The starting design was a 73-residue minibinder with three helices and a loop-like tail, modelled against a DUF2059 domain-containing protein from Mesorhizobium.

Target: MTMAGDSPESRELASIQTAMRDDRAAYFRNPVMQARYSELITQQMPPEDRVDVGIGLLTTEESSAGMATMGDPGSELVEEWQKSGGYQVNLQSVQTAVLTMLSDFTSREQRAFMERFDRLPNKAIVEVYRALSLGKPNYLEDAPAAAVELFATTPEGSELVREWGFRAPQKVAVIKARFARATMAMGSTKGDFLAWFNGLESHEAKAVLRVVAG

Starting binder: MRRRRERARELVREVLDEAFDAAEEVDDVSLAQVLPYARFLLRERGLYISEETLYVLYIQIRFGIFGLYGRRR

Modelled complex:
């Protein structure tokens, strides 16, 4: 008979879960316990053994209706996505990019970042979503050394160039091409978008640029 | 059923609110730390949601991205 507490690992998991219920601040302050919880729950309750009910909550019908409330730009993007590989595929690409940007931010930083973004005009927001759903440009020449040097004059740019190494000229070329395409499509809202981007903290700009660079 | 799905969505929202409120009581808690805790809370309530799906639901529910909960509000 298999019961909670039959193994040292089951008893340990139950103990951690008790702490999570009864003393959540202590759990969050204890990265060893957090890591151990992840190990134990994976061993004993693998995701493949359970039906993921969250998939049914990801309805695209509500998402596309909500996008359409952003006026003509939103309605046009929904139509475009439906014709270009399907709405769900494009939505997931954008959601993955946003999750990647936010993954290292604290909850407070995520909220502030998204609140500032949400104040952009609808056209700018829609054009960012379109840009994040598009693949990388093909056949780009590497950025010239002067452009890479200019990119690296900011703290976030310097860190990224160091991270990318010999790939930096290509990454900078991709970033410049994607920004140019998106801002041209934004029309009169371009200035609002650039003000938003230029107002980002260094770690926020780094996160955005890393995702844009692909 | 529609009522069951609506109840489940509301429960996920409540769990996410609870998890992030708890995280805000403790400095420097990241998304990577909060979401396993939110999954624990969901399991305690009888809902299994995979990590990948919960990350996507978090974006949709918490921030209203793509219009699920409105924009500019």
């Amino acid at each position: 008979m298999t019961m909670a507490g039959d193994s040292p690992e089951s008893r340990e998991l139950a103990s951690i879960q008790t702490a999570m219920r009864d003393d959540r601040a202590a759990y969050f302050r204890n990265p060893v316990m957090q890591a151990r919880y992840s190990e134990l729950i994976t061993q004993q309750m693998p995701p493949e053994d359970r039906v993921d009910v969250g998939i049914g909550l990801l309805t695209t019908e509500e998402s596309s209706a909500g996008m359409a409330t952003m006026g003509d730009p939103g309605s046009e993007l929904v139509e475009e996505w439906q014709k270009s590989g399907g709405y769900q595929v494009n939505l997931q690409s954008v959601q993955t990019a946003v999750l990647t940007m936010l993954s290292d931010f604290t909850s407070r930083e995520q909220r502030a970042f998204m609140e500032r973004f949400d104040r952009l005009p609808n056209k700018a927001i829609v054009e960012v979503y379109r840009a994040l759903s598009l693949g990388k440009p093909n056949y780009l020449e590497d950025a010239p050394a002067a452009a890479v040097e200019l990119f690296a004059t900011t703290p976030e740019g310097s860190e990224l160039v160091r991270e990318w190494g010999f790939r930096a000229p290509q990454k900078v070329a991709v970033i410049k091409a994607r920004f140019a395409r998106a801002t041209m499509a934004m029309g009169s809202t371009k200035g609002d978008f650039l003000a938003w981007f230029n107002g980002l903290e260094s770690h926020e700009a780094k996160a955005v640029l890393r995702v844009v660079a692909g | 059923m529609r009522r069951r799905r609506e109840r489940a969505r509301e429960l996920v929202r409540e769990v996410l609110d609870e998890a992030f409120d708890a995280a805000e009581e403790v400095d420097d808690v990241s998304l990577a730390q909060v979401l396993p805790y939110a999954r624990f809370l969901l399991r305690e309530r009888g809902l299994y949601i995979s990590e990948e799906t919960l990350y996507v639901l978090y974006i949709q529910i918490r921030f209203g991205i793509f219009g699920l909960y409105g924009r500019r509000r």

The binder's first two helices flanked target R24 and F28, its third lay against target L57 and L58, and its tail reached target M114 and Y129. All structures and binding outcomes here were computed, and none was tested by experiment.

## Round 1

The changes were L to F at position 31, Q to F at 33, Y to L at 37 and Q to L at 60. Binder Y37 had nestled among target M20, R24, Y27 and F28, and Q33 had hydrogen-bonded to target Q34; the other two made only glancing contact. Predicted affinity decreased sharply. No reliable pose emerged, leaving the cause unclear.

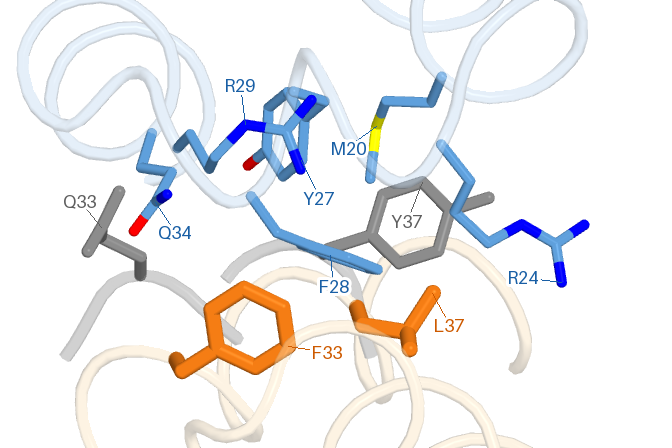
Y to L at 37 and Q to F at 33 near target M20, R24, F28 and Q34, with old side chains gray, new ones orange and the target blue. Throughout, dashed lines are the polar contacts of just the one model drawn; the text follows the consensus of the predictions, so the two can differ.

## Round 2

This round changed R to V at position 5, D to A at 28, R to A at 62 and F to Q at 66. Binder R5 had paired with target E62, D28 had grazed target T106, R62 had faced target R111, and F66 had packed against target M67, L91 and Y129. Computed binding went down. The pose shifted, the salt bridge disappeared and Q66 hardly touched the target, so lost charge pairing and hydrophobic packing may both have mattered.

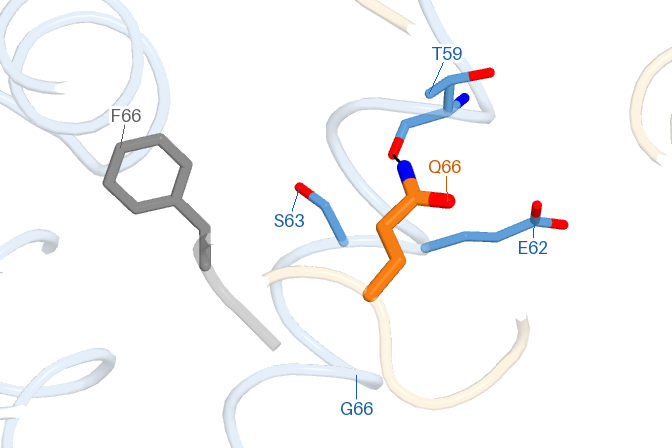
F to Q at 66 near target E62, S63 and G66, with the old binder overlaid on the new pose.

## Round 3

A became V at position 8, F became W at 40, G became P at 64 and I became P at 65. Binder A8 had touched target L57, F40 target Q17, M20 and R21, and I65 target M114 and Y129; G64 had no steady partner. Predicted affinity increased, and this design became the parent. V8 met target I55, W40 kept the same neighbors, P64 reached target F117 and D118, and P65 met target M67, M70 and Y129. The prolines may have stiffened the tail, though no change was isolated.

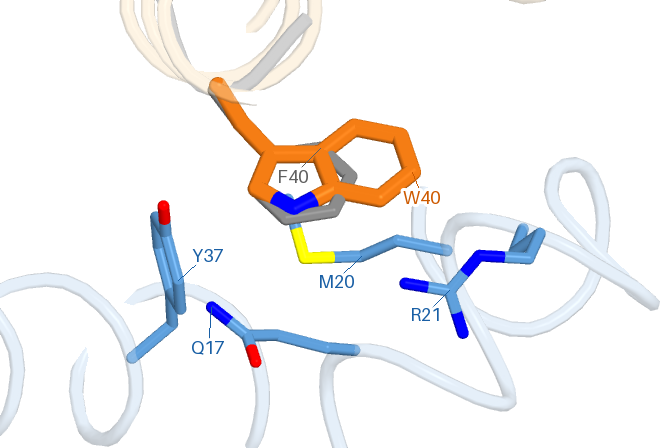
F to W at 40 beside target Q17, M20 and R21.

## Round 4

Two loop changes followed: V to P at position 29 and Y to P at 48. Binder V29 had touched target F28 and shared a backbone hydrogen bond with target S107, while Y48 had rested on target V51. Computed binding went up, and both were carried into a new parent. P29 kept that bond and packed against target S107, binder D28 gained a hydrogen bond to target T106, and P48 made little contact. More rigid loops could explain the gain.

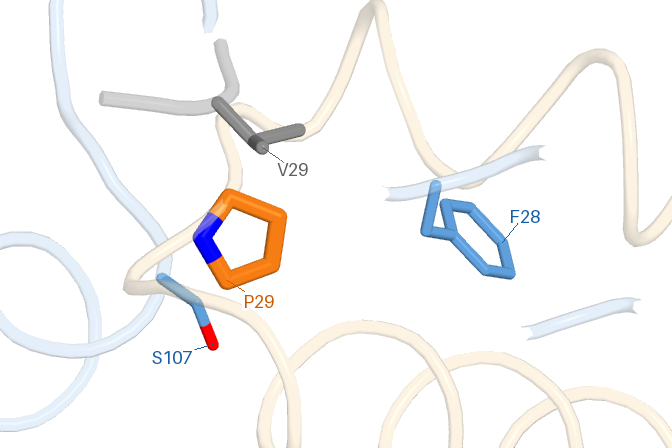
V to P at 29 with target F28 and S107.

## Round 5

R changed to E at position 62, and F to Y at 63. Binder R62 had sat near the like-charged target R111, and F63 against target M114. The pair was expected to hurt, and the parent stayed. Binder E62 found no steady partner, while Y63 added contact with target L102 and a hydrogen bond to target Q110. These contacts did not explain the decline.

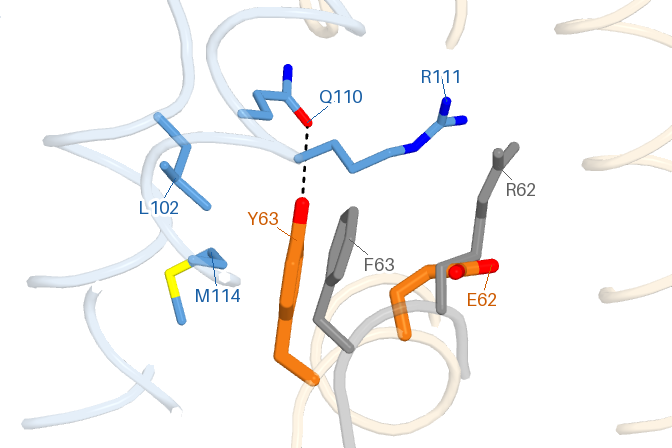
R to E at 62 and F to Y at 63 near target L102, Q110, R111 and M114.

## Round 6

In the tail, L became G at position 68 and Y became F at 69. Binder L68 had packed against target W81, L91 and Y129, whereas Y69 had only skimmed the surface. Predicted affinity decreased. Neither replacement made firm contact, and glycine's inability to fill the hydrophobic patch was the likelier cause.

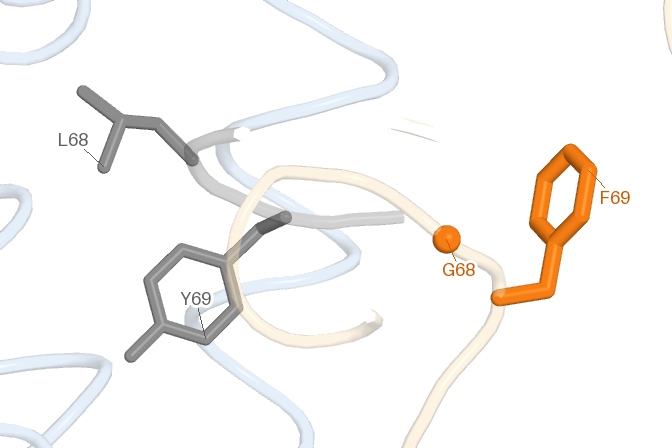
L to G at 68 and Y to F at 69, with the old binder overlaid on the new pose and no target residue close enough to draw.

## Round 7

The changes were E to D at position 18, Q to Y at 60, F to R at 66 and G to M at 67. Binder E18 had paired with target R24, Q60 had hydrogen-bonded to the backbone of target G56 and L58, and F66 now lay on target M114 and F117; G67 made little contact. Computed binding went down steeply. D18 kept the salt bridge, Y60 bonded to target Q95, R66 paired with target D118, and binder M67 reached target L91. These contacts apparently could not replace the lost aromatic packing and backbone bonds.

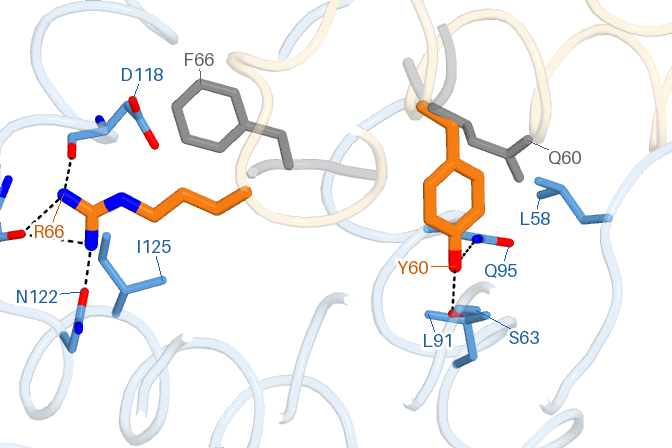
F to R at 66 and Q to Y at 60 near target L58, Q95, D118 and N122, with the old binder overlaid on the new pose.

## Round 8

This round changed R to K at position 5, P to M at 48, Y to D at 58 and Y to Q at 69. Binder R5 had paired with target E62, and Y58 had packed against and hydrogen-bonded to target Q110; P48 and Y69 were peripheral. The set was expected to hurt badly. K5 kept the salt bridge and M48 met target D49, but D58 and Q69 had no steady partners. Losing Y58 plausibly contributed, as did binder R9's separation from target E62.

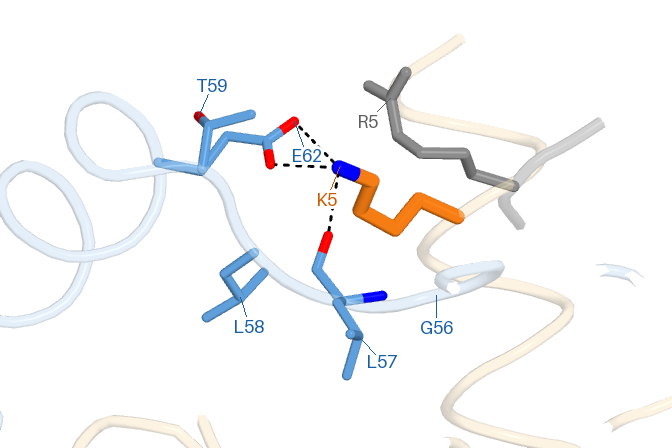
R to K at 5 beside target G56, L57 and E62.

## Round 9

R became L at position 5, and R became Q at 43. These arginines had formed salt bridges with target E62 and D49, respectively. Predicted affinity decreased. L5 settled on target I55 and Q43 lost steady contact, suggesting that at least one of these acidic sites favored a positive partner.

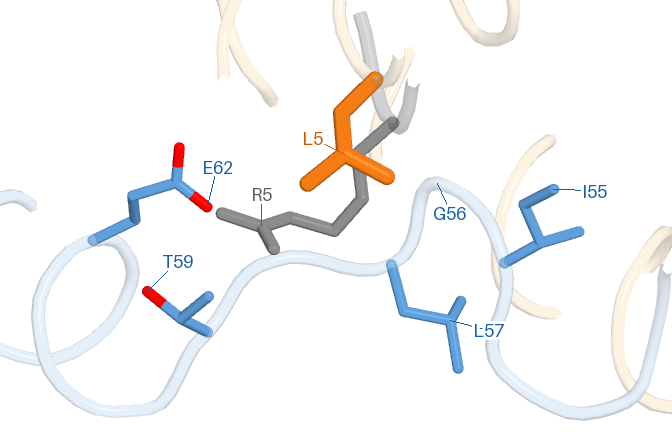
R to L at 5 near target I55 and E62.

## Round 10

E changed to Q at position 18, and D to E at 28. Binder E18 had paired with target R24, while D28 had hydrogen-bonded to target T106 and the backbone of target S107 and R108. Computed binding went far down. Q18 lost its partner, and E28 traded the hydrogen bonds for a salt bridge with target R108. Charge may have mattered at 18, and length at 28.

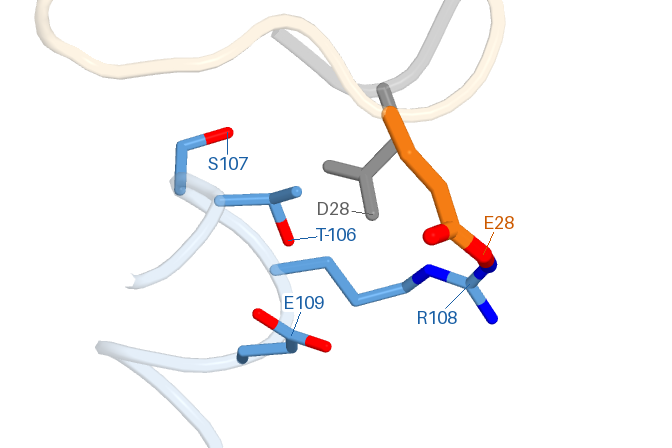
D to E at 28 beside target T106, S107 and R108.

## Round 11

The changes were V to A at position 8, W to F at 40, Y to K at 55 and Y to F at 69. Binder V8 had touched target I55, W40 target Q17, M20 and R21, and Y55 target L99; Y69 was marginal. Predicted affinity held about level, and the parent stayed. The first three positions kept their partners, and F69 had none. This tolerance pointed indirectly to the prolines in round 3 and the loss of L68 in round 6 as the influential changes.

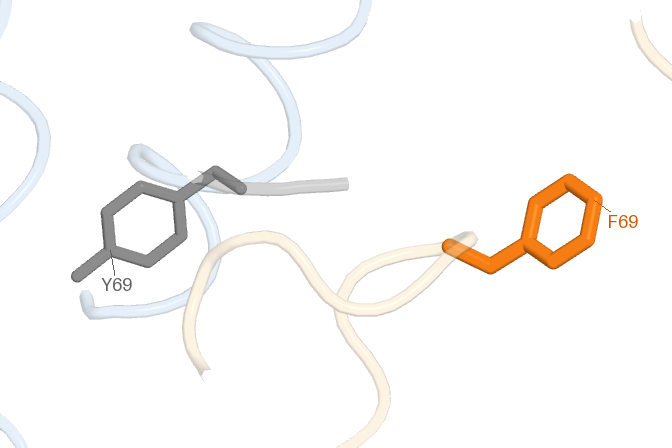
Y to F at 69, with the old binder overlaid on the new pose and no target residue within drawing range.

## Round 12

E became N at position 18, A became I at 19, D became N at 28 and Y became D at 69. Binder E18 and D28 had engaged target R24 and T106–R108, respectively; A19 and Y69 had only brushed the target. A large decrease in predicted affinity followed. I19 met target F28 and D69 stayed marginal. N18 kept only a hydrogen bond to target R24, and N28 held target T106 but lost the backbone bonds. A short carboxylate probably suited those backbone NH groups best.

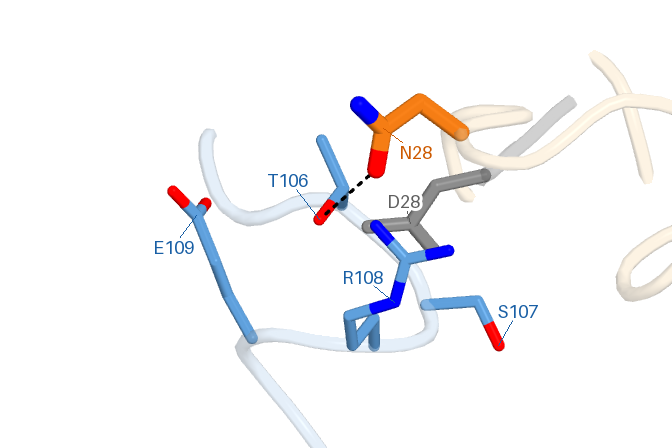
D to N at 28 beside target T106, S107 and R108.

## Round 13

This round changed Y to H at position 37, Y to W at 55, V to E at 56 and L to A at 68. Binder Y37 had hydrogen-bonded to target R24 and the M20 backbone, Y55 and V56 had touched target L99 and L57, and L68 had occupied the target W81 patch. Together they were expected to hurt greatly. W55 and E56 retained their partners, but H37 lost both hydrogen bonds and A68 lost contact. The smaller side chains probably left both sites underfilled.

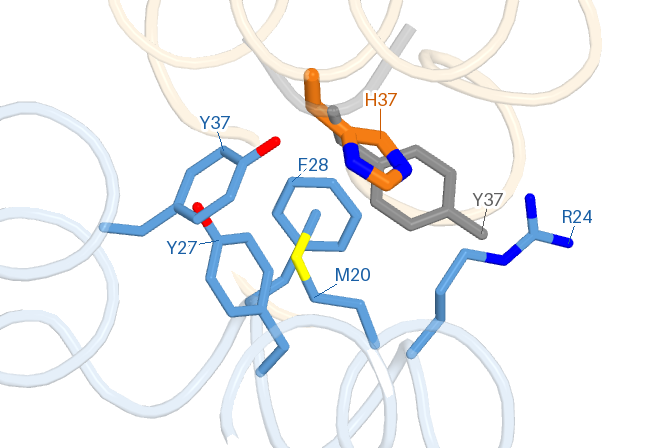
Y to H at 37 among target M20, R24, Y27 and F28.

## Round 14

The changes were A to Y at position 22, Y to H at 37, F to H at 66 and R to L at 72. Binder A22 and Y37 had both touched target R24 and F28, F66 had covered target M114 and F117, and R72 had no steady partner. Computed binding went down heavily. In a shifted pose, Y22 also reached target M20, H37 kept only that methionine, and H66 and L72 made no steady contact. Crowding at 22 or lost aromatic packing could have been responsible.

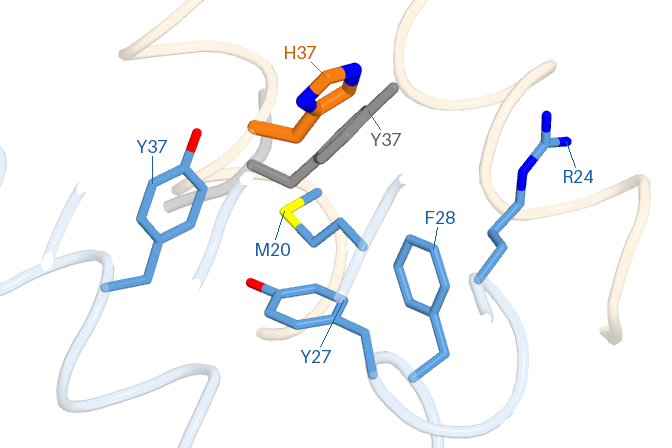
Y to H at 37 with target M20, R24, Y27 and F28.

## Round 15

V became F at position 34, and S became N at 50. The old residues had only grazed target F28 and D49, respectively. Predicted affinity decreased markedly. N50 hydrogen-bonded to target D52 and F34 found no partner, while binder P29 lost its hold on target S107. The bulky phenylalanine may have displaced that nearby loop.

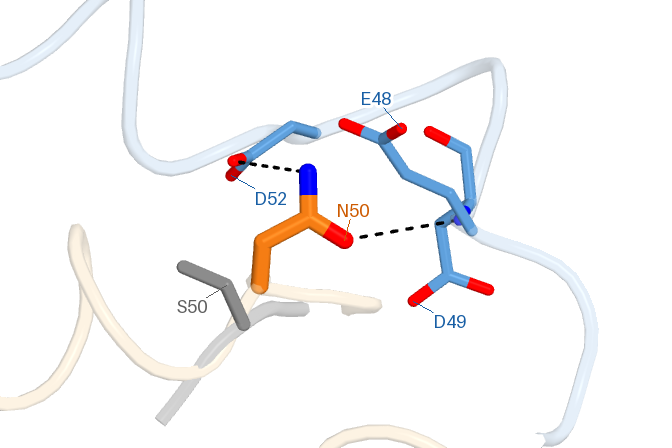
S to N at 50 near target E48, D49 and D52.

## The resulting design

The best design came from round 4, with predicted affinity far above the start and a confidently modelled interface. It carried V8, P29, W40, P48, P64 and P65.

Final binder: MRRRRERVRELVREVLDEAFDAAEEVDDPSLAQVLPYARWLLRERGLPISEETLYVLYIQIRFPPFGLYGRRR

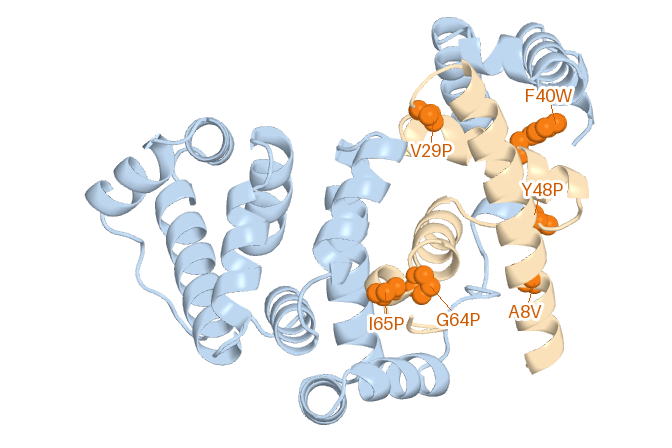
The final complex, with the target pale blue, the binder pale orange and side chains that differ from the start as orange spheres.

Although changes were always tested in groups, the predictions favored a consistent pattern. Binder position 37 wanted tyrosine among target M20, R24, Y27 and F28, and position 28 wanted aspartate against target T106–R108. The tail favored hydrophobic residues, with F66 on target M114 and F117 and L68 on target W81, L91 and Y129. Binder E18, R5 and R43 complemented target R24, E62 and D49, while Y58 and Q60 supplied hydrogen bonds. Loop prolines were favored, and positions 8, 40, 55 and 69 tolerated some variation. The predictions argued against shrinking the hydrophobic anchors or making them polar, neutralizing paired charges, and adding bulk at positions 22 or 34.